# Mutating an antibody Fv against an Anaerovibrio cation transporter

The surface this antibody covers combines a helix, a neighbouring strand and an exposed loop, with both hydrophobic and charged side chains. It belongs to a cation transporter from Anaerovibrio, and the sequence shown may be a single domain.

Target sequence: MKKNIKLDGLDCAVCAGKMEDGISKLEGVKSCKISYMSQRMIIDVEDGSYDTVMKSAKKIIHDLEPDVIING

Starting Fv: VH: QVQLVESGGGVVQPGRSLRLSCAASGFTFSDYDMHWVRQTPDRGLEWVAIINFDGSRKFYADSVKGRFTISRDNYKNTLYLQMNSLRAEDTAVYFCARVLEPFSSLEIMNYWGQGTLVTVSS VL: DIQMTQSPSTLSASVGDRVTITCRASQSIDNFLAWYQQKPGKAPKLLIYKASTLQTGVPSRFSGSGSGTEFTLTISGLQPDDFVTYYCLQFARGYTFGQGTKVEIK

The predicted pose of the binder on its target:
Amino acid sequence: MKKNIKLDGLDCAVCAGKMEDGISKLEGVKSCKISYMSQRMIIDVEDGSYDTVMKSAKKIIHDLEPDVIING
Amino acid sequence: QVQLVESGGGVVQPGRSLRLSCAASGFTFSDYDMHWVRQTPDRGLEWVAIINFDGSRKFYADSVKGRFTISRDNYKNTLYLQMNSLRAEDTAVYFCARVLEPFSSLEIMNYWGQGTLVTVSS
Amino acid sequence: DIQMTQSPSTLSASVGDRVTITCRASQSIDNFLAWYQQKPGKAPKLLIYKASTLQTGVPSRFSGSGSGTEFTLTISGLQPDDFVTYYCLQFARGYTFGQGTKVEIK
């Protein structure tokens, strides 16, 4: 299941890369890409894992950039 | 099969304007962020500008900010650079380039055109 | 602004040699560094990104290392086609190329 999620206020390219790396390692994540230029996360998760993955992904994002608004 | 072809270069006087075009083919143009990069023999490579996939975000090098405008037409698969108030130091070969991946932290140039020469001289 | 200082400007070597090119960043760029190769009259070609990741189709004799402010490109066993110019690029904060290193045949 692939989702395109807007990340408002993403202002750190290095942070985007660290988010991408951390989220890609989560169990149930097939792939994760985060673009500072697009203000988007494209995440592909195993079926039935979305809610668990997104809870963990939101924590990773907010630990790196507390002010990012996650619209998904 | 990714192809980028720049055009619109030429000789112009200082203070004048020029518009460069970059025709894209062999990929879904509207998925990719795009760059302009210029090069001279004595200064080497210099990044000029980036535009995101839908054209809503644009960033410029300080040396061109306020004078150059990057834009795109996703219907025509074409990237543009409008260059106003040209100076002698803007003389360079101008390349367009596509980023490595769509929607990625890797906002670096991977596929490049052949370049178009802009000469600004009296 | 992040400045990139690339050294040496020119490097003389022979086919088969191992050579190292260095880039220093004026402030930490983590691993947000890329290496490009450019043959005369051609556009640059991406060799390495994220400091050490080899781009698809690039020969394994090319390798990159470093993080923070110091980075190296190593070419182990120079081939005739490698006697060209190399550039580093930081992409952590804006985009800044190094000045380039021309590798010349001795």

Every effect described here comes from a computed assessment of a predicted structure, and none has been confirmed by experiment. Each step mutates the template, meaning the best design so far. Antibody residues are marked heavy-chain or light-chain and numbered sequentially along each chain; all other residues are the target's.

## 1. Heavy-chain Arg57Lys + Pro102Leu

Heavy-chain Arg57, in CDR-H2, hydrogen-bonds to the Met37 backbone and rests against Met37 and Gln39. Heavy-chain Pro102, in CDR-H3, grazes Lys33. Is this variant predicted to bind worse than the template?

Yes, worse. The lysine keeps Met37 contact and forms a salt bridge with Asp11, but loses the hydrogen bond and Gln39; the leucine finds no lasting partner. Arginine's broad guanidinium group may suit this loop better.

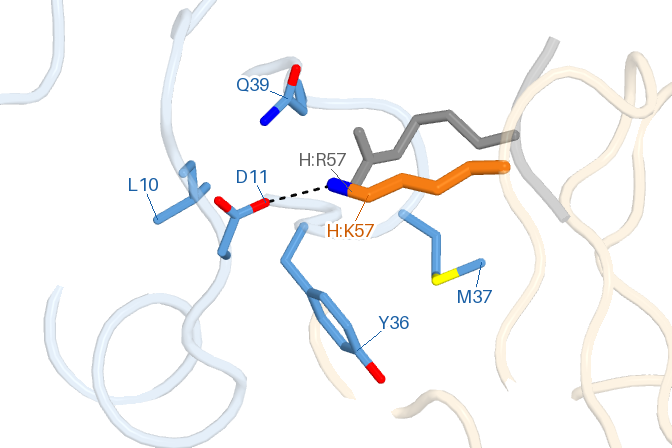
Heavy-chain Arg57Lys near Asp11, Met37 and Gln39, with the old side chain gray, the new one orange and target residues blue. In every panel, a dashed line is a polar contact in that particular model; some don't hold up in repeat predictions, and the text doesn't count them.

## 2. Heavy-chain Arg57Gly + Glu101Val

Heavy-chain Arg57 holds the Met37 loop, while heavy-chain Glu101 in CDR-H3 forms a salt bridge with Lys33. Could you say whether these mutations favour predicted binding?

No, they are unfavourable. Neither replacement keeps steady contact, and polar links to Met37, Glu20 and Lys18 disappear elsewhere. Some added packing nearby apparently cannot compensate.

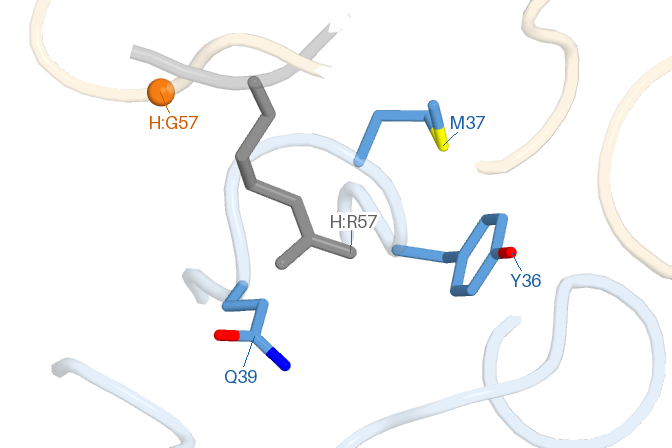
Heavy-chain Arg57Gly beside Tyr36, Met37 and Gln39.

## 3. Heavy-chain Ser104Asn + Ser105Ile + light-chain Phe32Ile

In CDR-H3, heavy-chain Ser104 skims Glu20 and the Lys33–Ser35 strand, while heavy-chain Ser105 touches Ala16 and hydrogen-bonds to Glu20 and Ile34. Light-chain Phe32, in CDR-L1, covers Ala13 and Val14 on the helix. Which way does predicted binding move?

Sharply downward. No reliable bound arrangement emerges. Isoleucine may be too bulky and nonpolar for the serine's hydrogen-bonding site, though any of the mutations could be responsible.

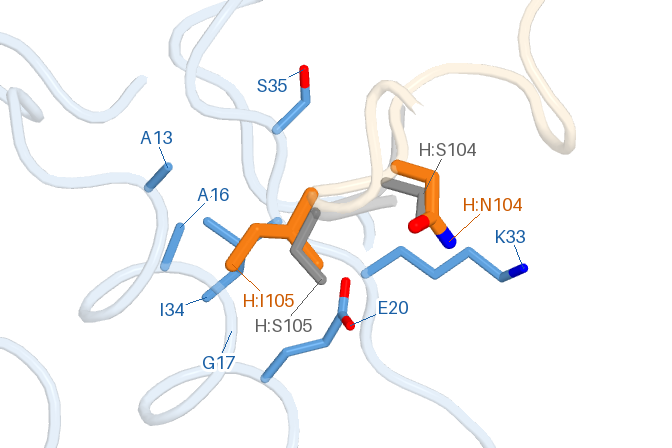
Heavy-chain Ser105Ile + Ser104Asn, overlaid on the template's pose, near Ala16, Glu20 and Ile34.

## 4. Heavy-chain Ile50Leu + Glu101His + Phe103Ile

Heavy-chain Ile50 in CDR-H2 touches Met37, heavy-chain Glu101 pairs with Lys33, and heavy-chain Phe103 in CDR-H3 lies against Ser38, Arg40 and Ile42. With these mutations, would the modelled antibody be a poorer binder?

Yes, a poorer one. The leucine retains Met37, the isoleucine trades Ser38 for Ile34 and Ser35, and the histidine lets go of Lys33. Heavy-chain Asp33 gains a hydrogen bond to Ser38, but heavy-chain Asn52 and Arg57 stop packing against Met37, which may contribute to the decline.

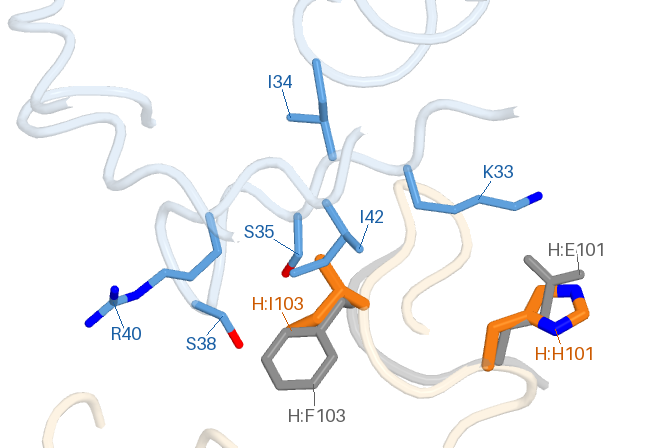
Heavy-chain Phe103Ile + Glu101His near Lys33, Ser35, Arg40 and Ile42.

## 5. Heavy-chain Ser104Phe + light-chain Phe32Ser

Heavy-chain Ser104 sits lightly beside the strand, and light-chain Phe32 covers Ala13 and Val14. Is predicted binding increased, decreased or unchanged?

Greatly decreased. The antibody cannot be placed with confidence. A large ring might crowd the strand, while a small polar serine would leave the helix's hydrophobic patch uncovered.

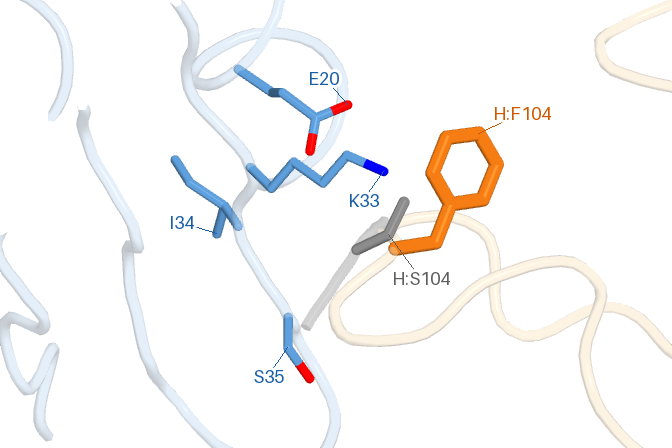
Heavy-chain Ser104Phe with Glu20, Lys33, Ile34 and Ser35.

## 6. Light-chain Asp30Gln

Light-chain Asp30, in CDR-L1, touches Val14 and forms a salt bridge with Lys18. Which tag fits the variant's predicted binding: better, worse or tie?

Worse. Glutamine keeps the Val14 contact but, being neutral, loses the salt bridge. Because this mutation comes alone, it suggests that a negative charge opposite Lys18 is useful.

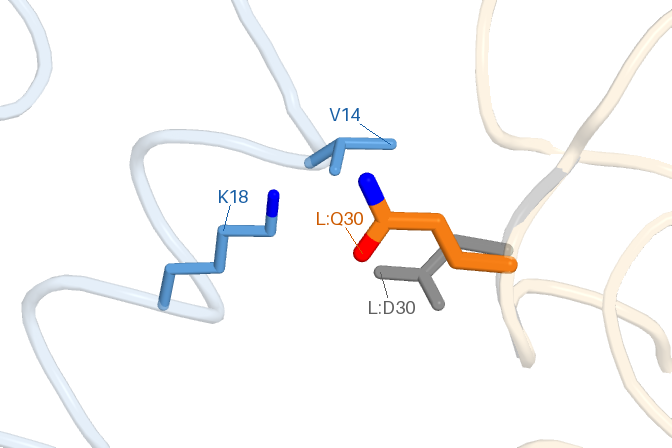
Light-chain Asp30Gln beside Val14 and Lys18.

## 7. Heavy-chain Phe103Tyr + Ser104Thr + light-chain Phe32Tyr

Heavy-chain Phe103 meets Ser38, Arg40 and Ile42, heavy-chain Ser104 brushes the strand, and light-chain Phe32 lies on the helix. Is this variant expected to bind worse than the template?

Yes, far worse. Conservative as the mutations look, they yield no dependable pose, so contacts cannot explain the result. One possibility is that a new tyrosine hydroxyl would be buried without a partner.

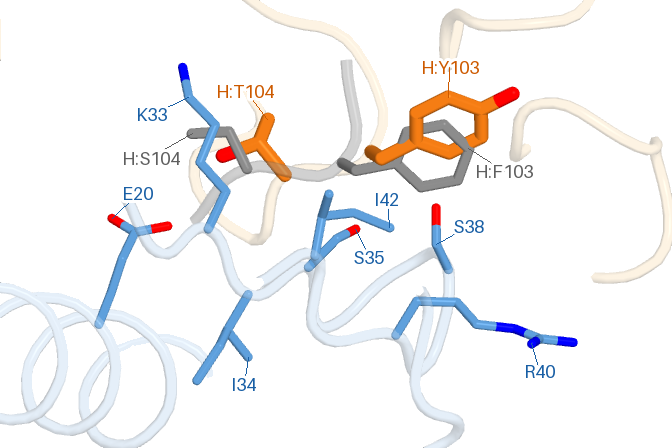
Heavy-chain Phe103Tyr + Ser104Thr, overlaid on the template's pose, near Lys33, Ser38, Arg40 and Ile42.

## 8. Heavy-chain Arg57Phe + light-chain Asp30Val

Heavy-chain Arg57 bonds to the Met37 backbone, and light-chain Asp30 pairs with Lys18. Would you expect these mutations to favour modelled binding?

No, they are strongly unfavourable. The binding mode becomes uncertain. Neither hydrophobic side chain can make its predecessor's polar interaction, so both loop and helix probably lose an anchor.

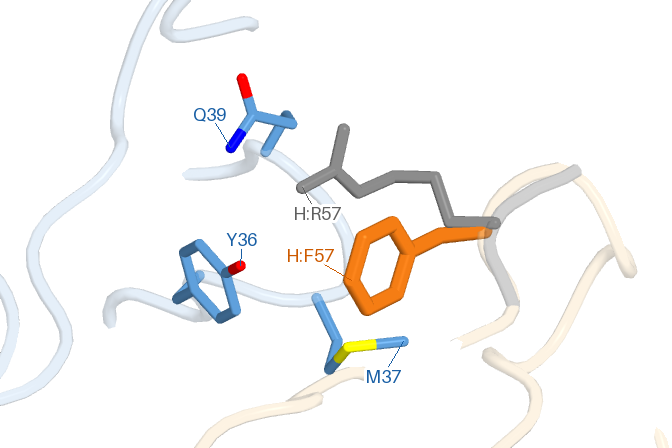
Heavy-chain Arg57Phe, overlaid on the template's pose, beside Tyr36, Met37 and Gln39.

## 9. Heavy-chain Arg57Leu + Phe103Leu

Heavy-chain Arg57 contacts Met37 and Gln39, while heavy-chain Phe103 spans Ser38, Arg40 and Ile42. In which direction does computed binding move?

Steeply downward. No trustworthy pose results. Leucine offers neither arginine's hydrogen-bond donors nor phenylalanine's flat face, and either loss could matter.

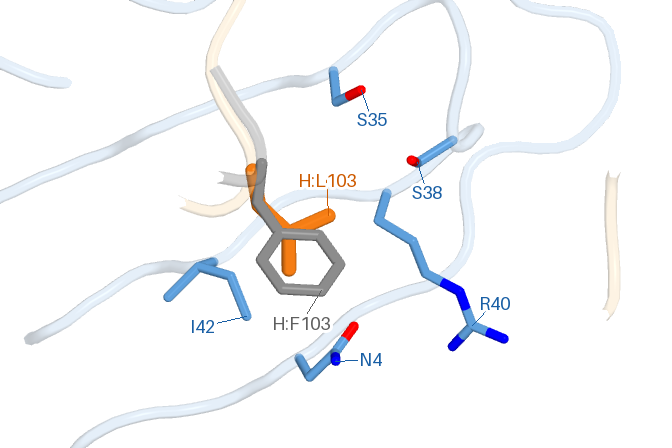
Heavy-chain Phe103Leu with Ser35, Ser38, Arg40 and Ile42.

## 10. Heavy-chain Phe53Leu

Heavy-chain Phe53, in CDR-H2, leans on Ser38 in the target's loop. Suppose leucine took its place: would predicted binding be poorer?

No, it would be better, and this variant becomes the template. Leucine only grazes Ser38, while heavy-chain Phe103 gains contact with Lys33, Ile34 and Ser35, and heavy-chain Ser105 leaves Ala16. Less bulk beside the loop may let CDR-H3 settle against the strand.

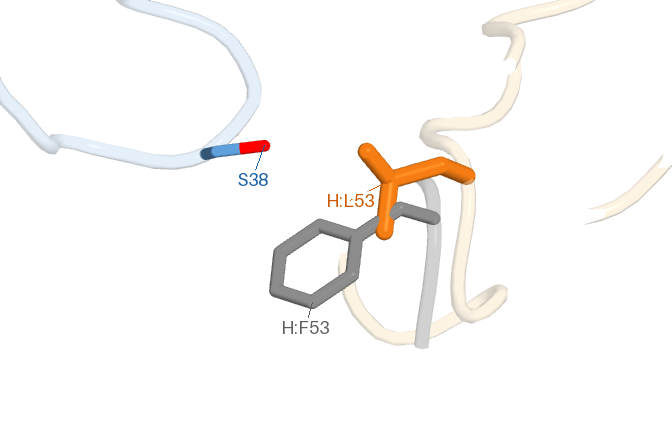
Heavy-chain Phe53Leu beside Ser38.

## 11. Heavy-chain Asp33Gly + Phe103Arg + light-chain Phe32Leu

Heavy-chain Asp33 in CDR-H1 touches Met37, heavy-chain Phe103 reaches from Lys33 across to Arg40 and Ile42, and light-chain Phe32 covers Ala13, Val14 and Gly17. Would you class predicted binding as increased, decreased or unchanged?

Decreased, by a wide margin. Without a reliable pose the cause is unclear, but the new arginine could be repelled by Lys33 and Arg40, and the other mutations remove packing surface.

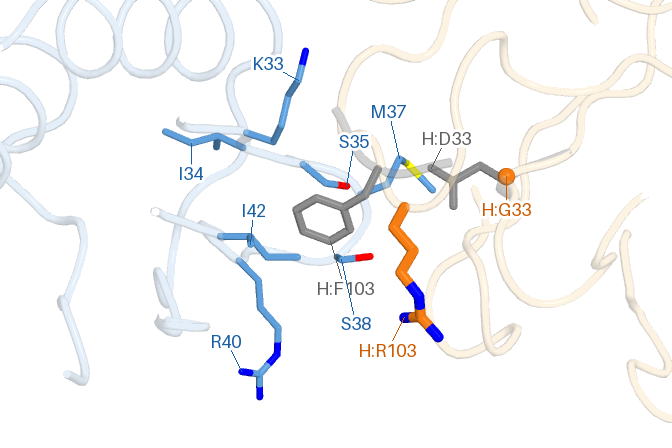
Heavy-chain Phe103Arg + Asp33Gly, overlaid on the template's pose, near Lys33, Met37 and Arg40.

## 12. Heavy-chain Glu101Ala + Ser104Glu

Heavy-chain Glu101 pairs with Lys33, and heavy-chain Ser104 lightly touches Glu20 and the strand. Is the prediction better, worse or a tie?

Much worse. The alanine makes no steady contact, and the new glutamate takes over the Lys33 salt bridge. Heavy-chain Phe103 loses Ser38, and the backbone of heavy-chain Ser105 loses its bond to Glu20. A longer, acidic side chain near Glu20 may unsettle CDR-H3.

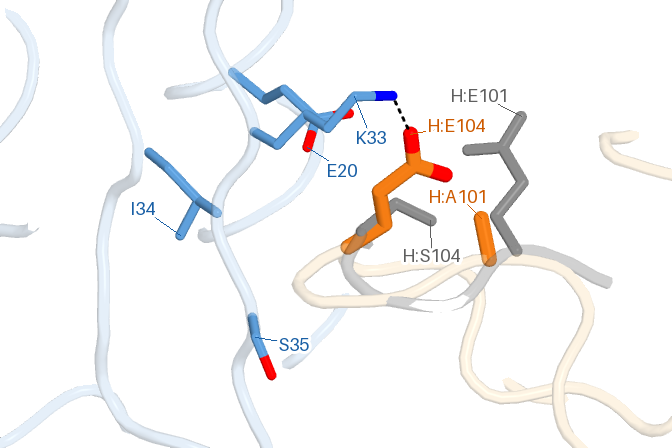
Heavy-chain Ser104Glu + Glu101Ala near Glu20 and Lys33.

## 13. Heavy-chain Ser104Thr + light-chain Phe32Trp

Heavy-chain Ser104 skims Glu20 and the strand, while light-chain Phe32 rests on Ala13, Val14 and Gly17. Does this variant bind worse than the template in the prediction?

No, it is better, and both mutations are carried forward. Tryptophan covers the same helix residues, and threonine's contact remains light. Heavy-chain Ser105 exchanges its Glu20 hydrogen bonds for bonds to the Ile34 and Tyr36 backbones. Heavy-chain Arg57 also bonds to the Tyr36 backbone, while heavy-chain Glu107 loses its bond to Ser35.

The broader ring may suit a flat patch of small residues, or the rearranged bonds may help. The same threonine appears in step 7, so the mutations accompanying it, or the template, seem to matter.

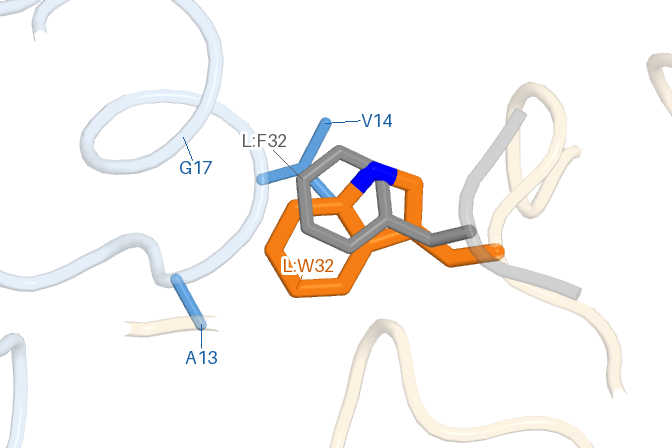
Light-chain Phe32Trp against Ala13, Val14 and Gly17.

## 14. Heavy-chain Ile51Leu + Arg57Tyr

Heavy-chain Ile51, in CDR-H2, hardly reaches Met37. Heavy-chain Arg57 bonds to the Tyr36 and Met37 backbones and touches Gln39. Could you say whether this pair is favourable for predicted binding?

No, it is highly unfavourable. The leucine stays marginal, and the tyrosine keeps only packing against Met37. Losing the backbone hydrogen bonds is the likeliest explanation.

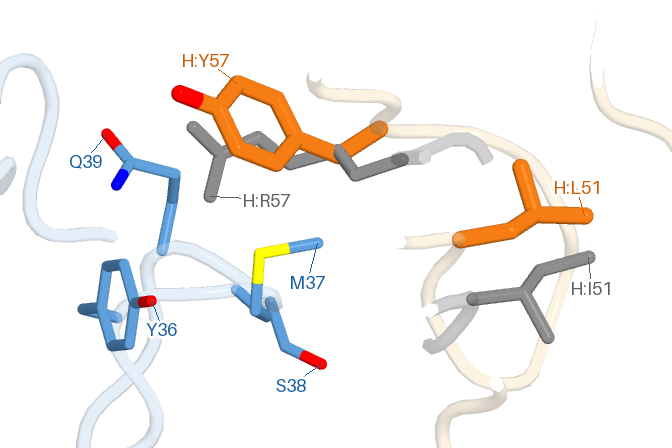
Heavy-chain Arg57Tyr + Ile51Leu beside Tyr36, Met37, Ser38 and Gln39.

## 15. Heavy-chain Pro102Ala + Phe103His + light-chain Tyr95Phe

Heavy-chain Phe103 contacts Lys33 through Ser35, plus Ser38, Arg40 and Ile42. Neither heavy-chain Pro102 nor light-chain Tyr95, in CDR-L3, consistently touches the target. Which way does modelled binding move?

Upward, making this the template. Histidine packs against just Lys33 and Ile42, alanine brushes Lys33, and the new phenylalanine grazes Tyr36. Heavy-chain Arg57 gains a salt bridge with Asp11, heavy-chain Thr104 meets Lys33, and heavy-chain Ser105 rests against Tyr36. Heavy-chain Asp33 loses Met37, and heavy-chain Glu101 loses its salt bridge. CDR-H3 may be reseating more comfortably, but no single mutation can be credited.

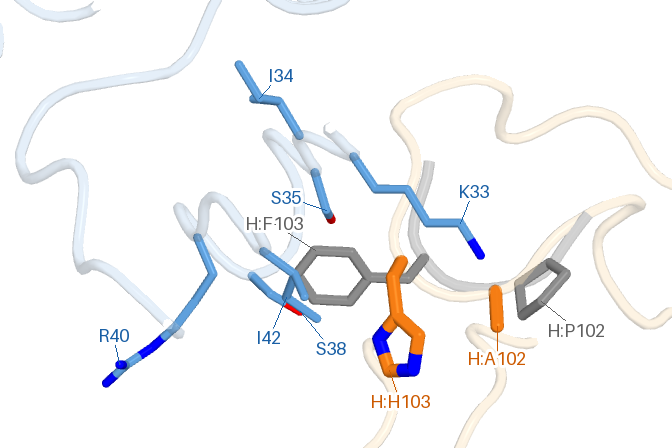
Heavy-chain Phe103His + Pro102Ala near Lys33, Arg40 and Ile42.

## 16. Heavy-chain Ser105Met + light-chain Asp30Val

Heavy-chain Ser105 hydrogen-bonds to the Ile34 and Tyr36 backbones, while light-chain Asp30 contacts Val14 and pairs with Lys18. Suppose both were mutated this way: would the antibody be a poorer predicted binder?

Yes, a far poorer one. No convincing complex emerges. Methionine lacks serine's hydroxyl and probably needs more room, while valine cannot form the salt bridge.

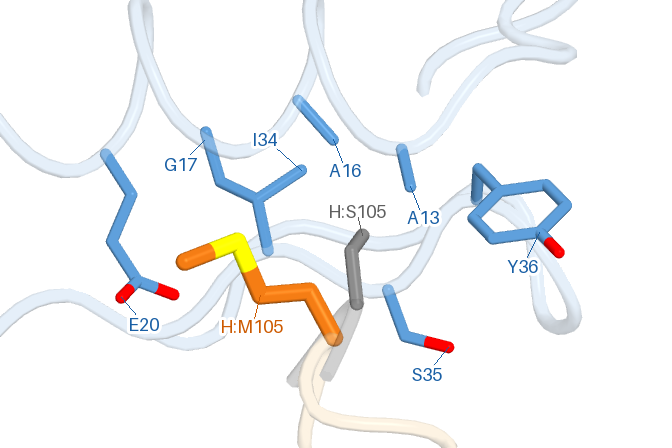
Heavy-chain Ser105Met with Ala16, Glu20, Ile34 and Tyr36.

## The resulting design and what the target favours

The best design comes from step 15 and is predicted to bind far better than the starting Fv. It carries heavy-chain Phe53Leu + Pro102Ala + Phe103His + Ser104Thr and light-chain Phe32Trp + Tyr95Phe.

Final Fv: VH: QVQLVESGGGVVQPGRSLRLSCAASGFTFSDYDMHWVRQTPDRGLEWVAIINLDGSRKFYADSVKGRFTISRDNYKNTLYLQMNSLRAEDTAVYFCARVLEAHTSLEIMNYWGQGTLVTVSS VL: DIQMTQSPSTLSASVGDRVTITCRASQSIDNWLAWYQQKPGKAPKLLIYKASTLQTGVPSRFSGSGSGTEFTLTISGLQPDDFVTYYCLQFARGFTFGQGTKVEIK

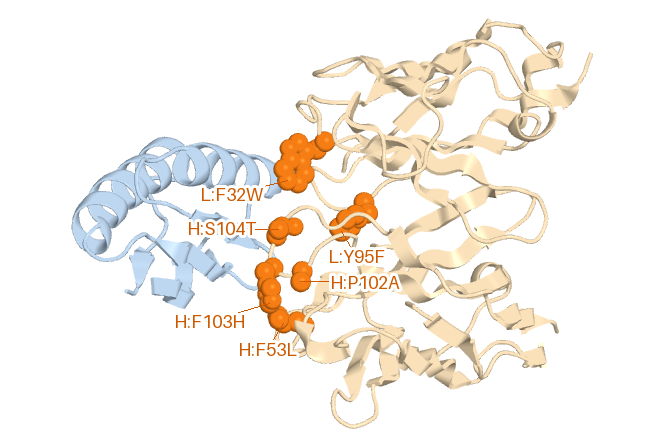
The final complex, with the target pale blue, the antibody pale orange and side chains that differ from the start as orange spheres.

At the loop, the predictions favour surrounding Met37 with heavy-chain Ile50, Asn52, Arg57, Phe59 and Glu107. The arginine also supplies a backbone hydrogen bond and a salt bridge to Asp11; every variant replacing it fares worse, although each carries another mutation. Beside Ser38, leucine is preferred to phenylalanine at heavy-chain position 53.

Along the strand, they favour small hydroxyl-bearing residues at heavy-chain positions 104 and 105, with serine at 105 bonding to the target backbone. Histidine or phenylalanine suits heavy-chain position 103, and a salt bridge to Lys33 appears dispensable.

On the helix, they favour aspartate at light-chain position 30, facing Lys18, and tryptophan or phenylalanine at light-chain position 32, over Ala13, Val14 and Gly17.

Drawing mostly on combined mutations, the predictions argue against bulky residues at heavy-chain positions 104 and 105, against shrinking the ring over the helix, and against giving up heavy-chain Arg57 or light-chain Asp30.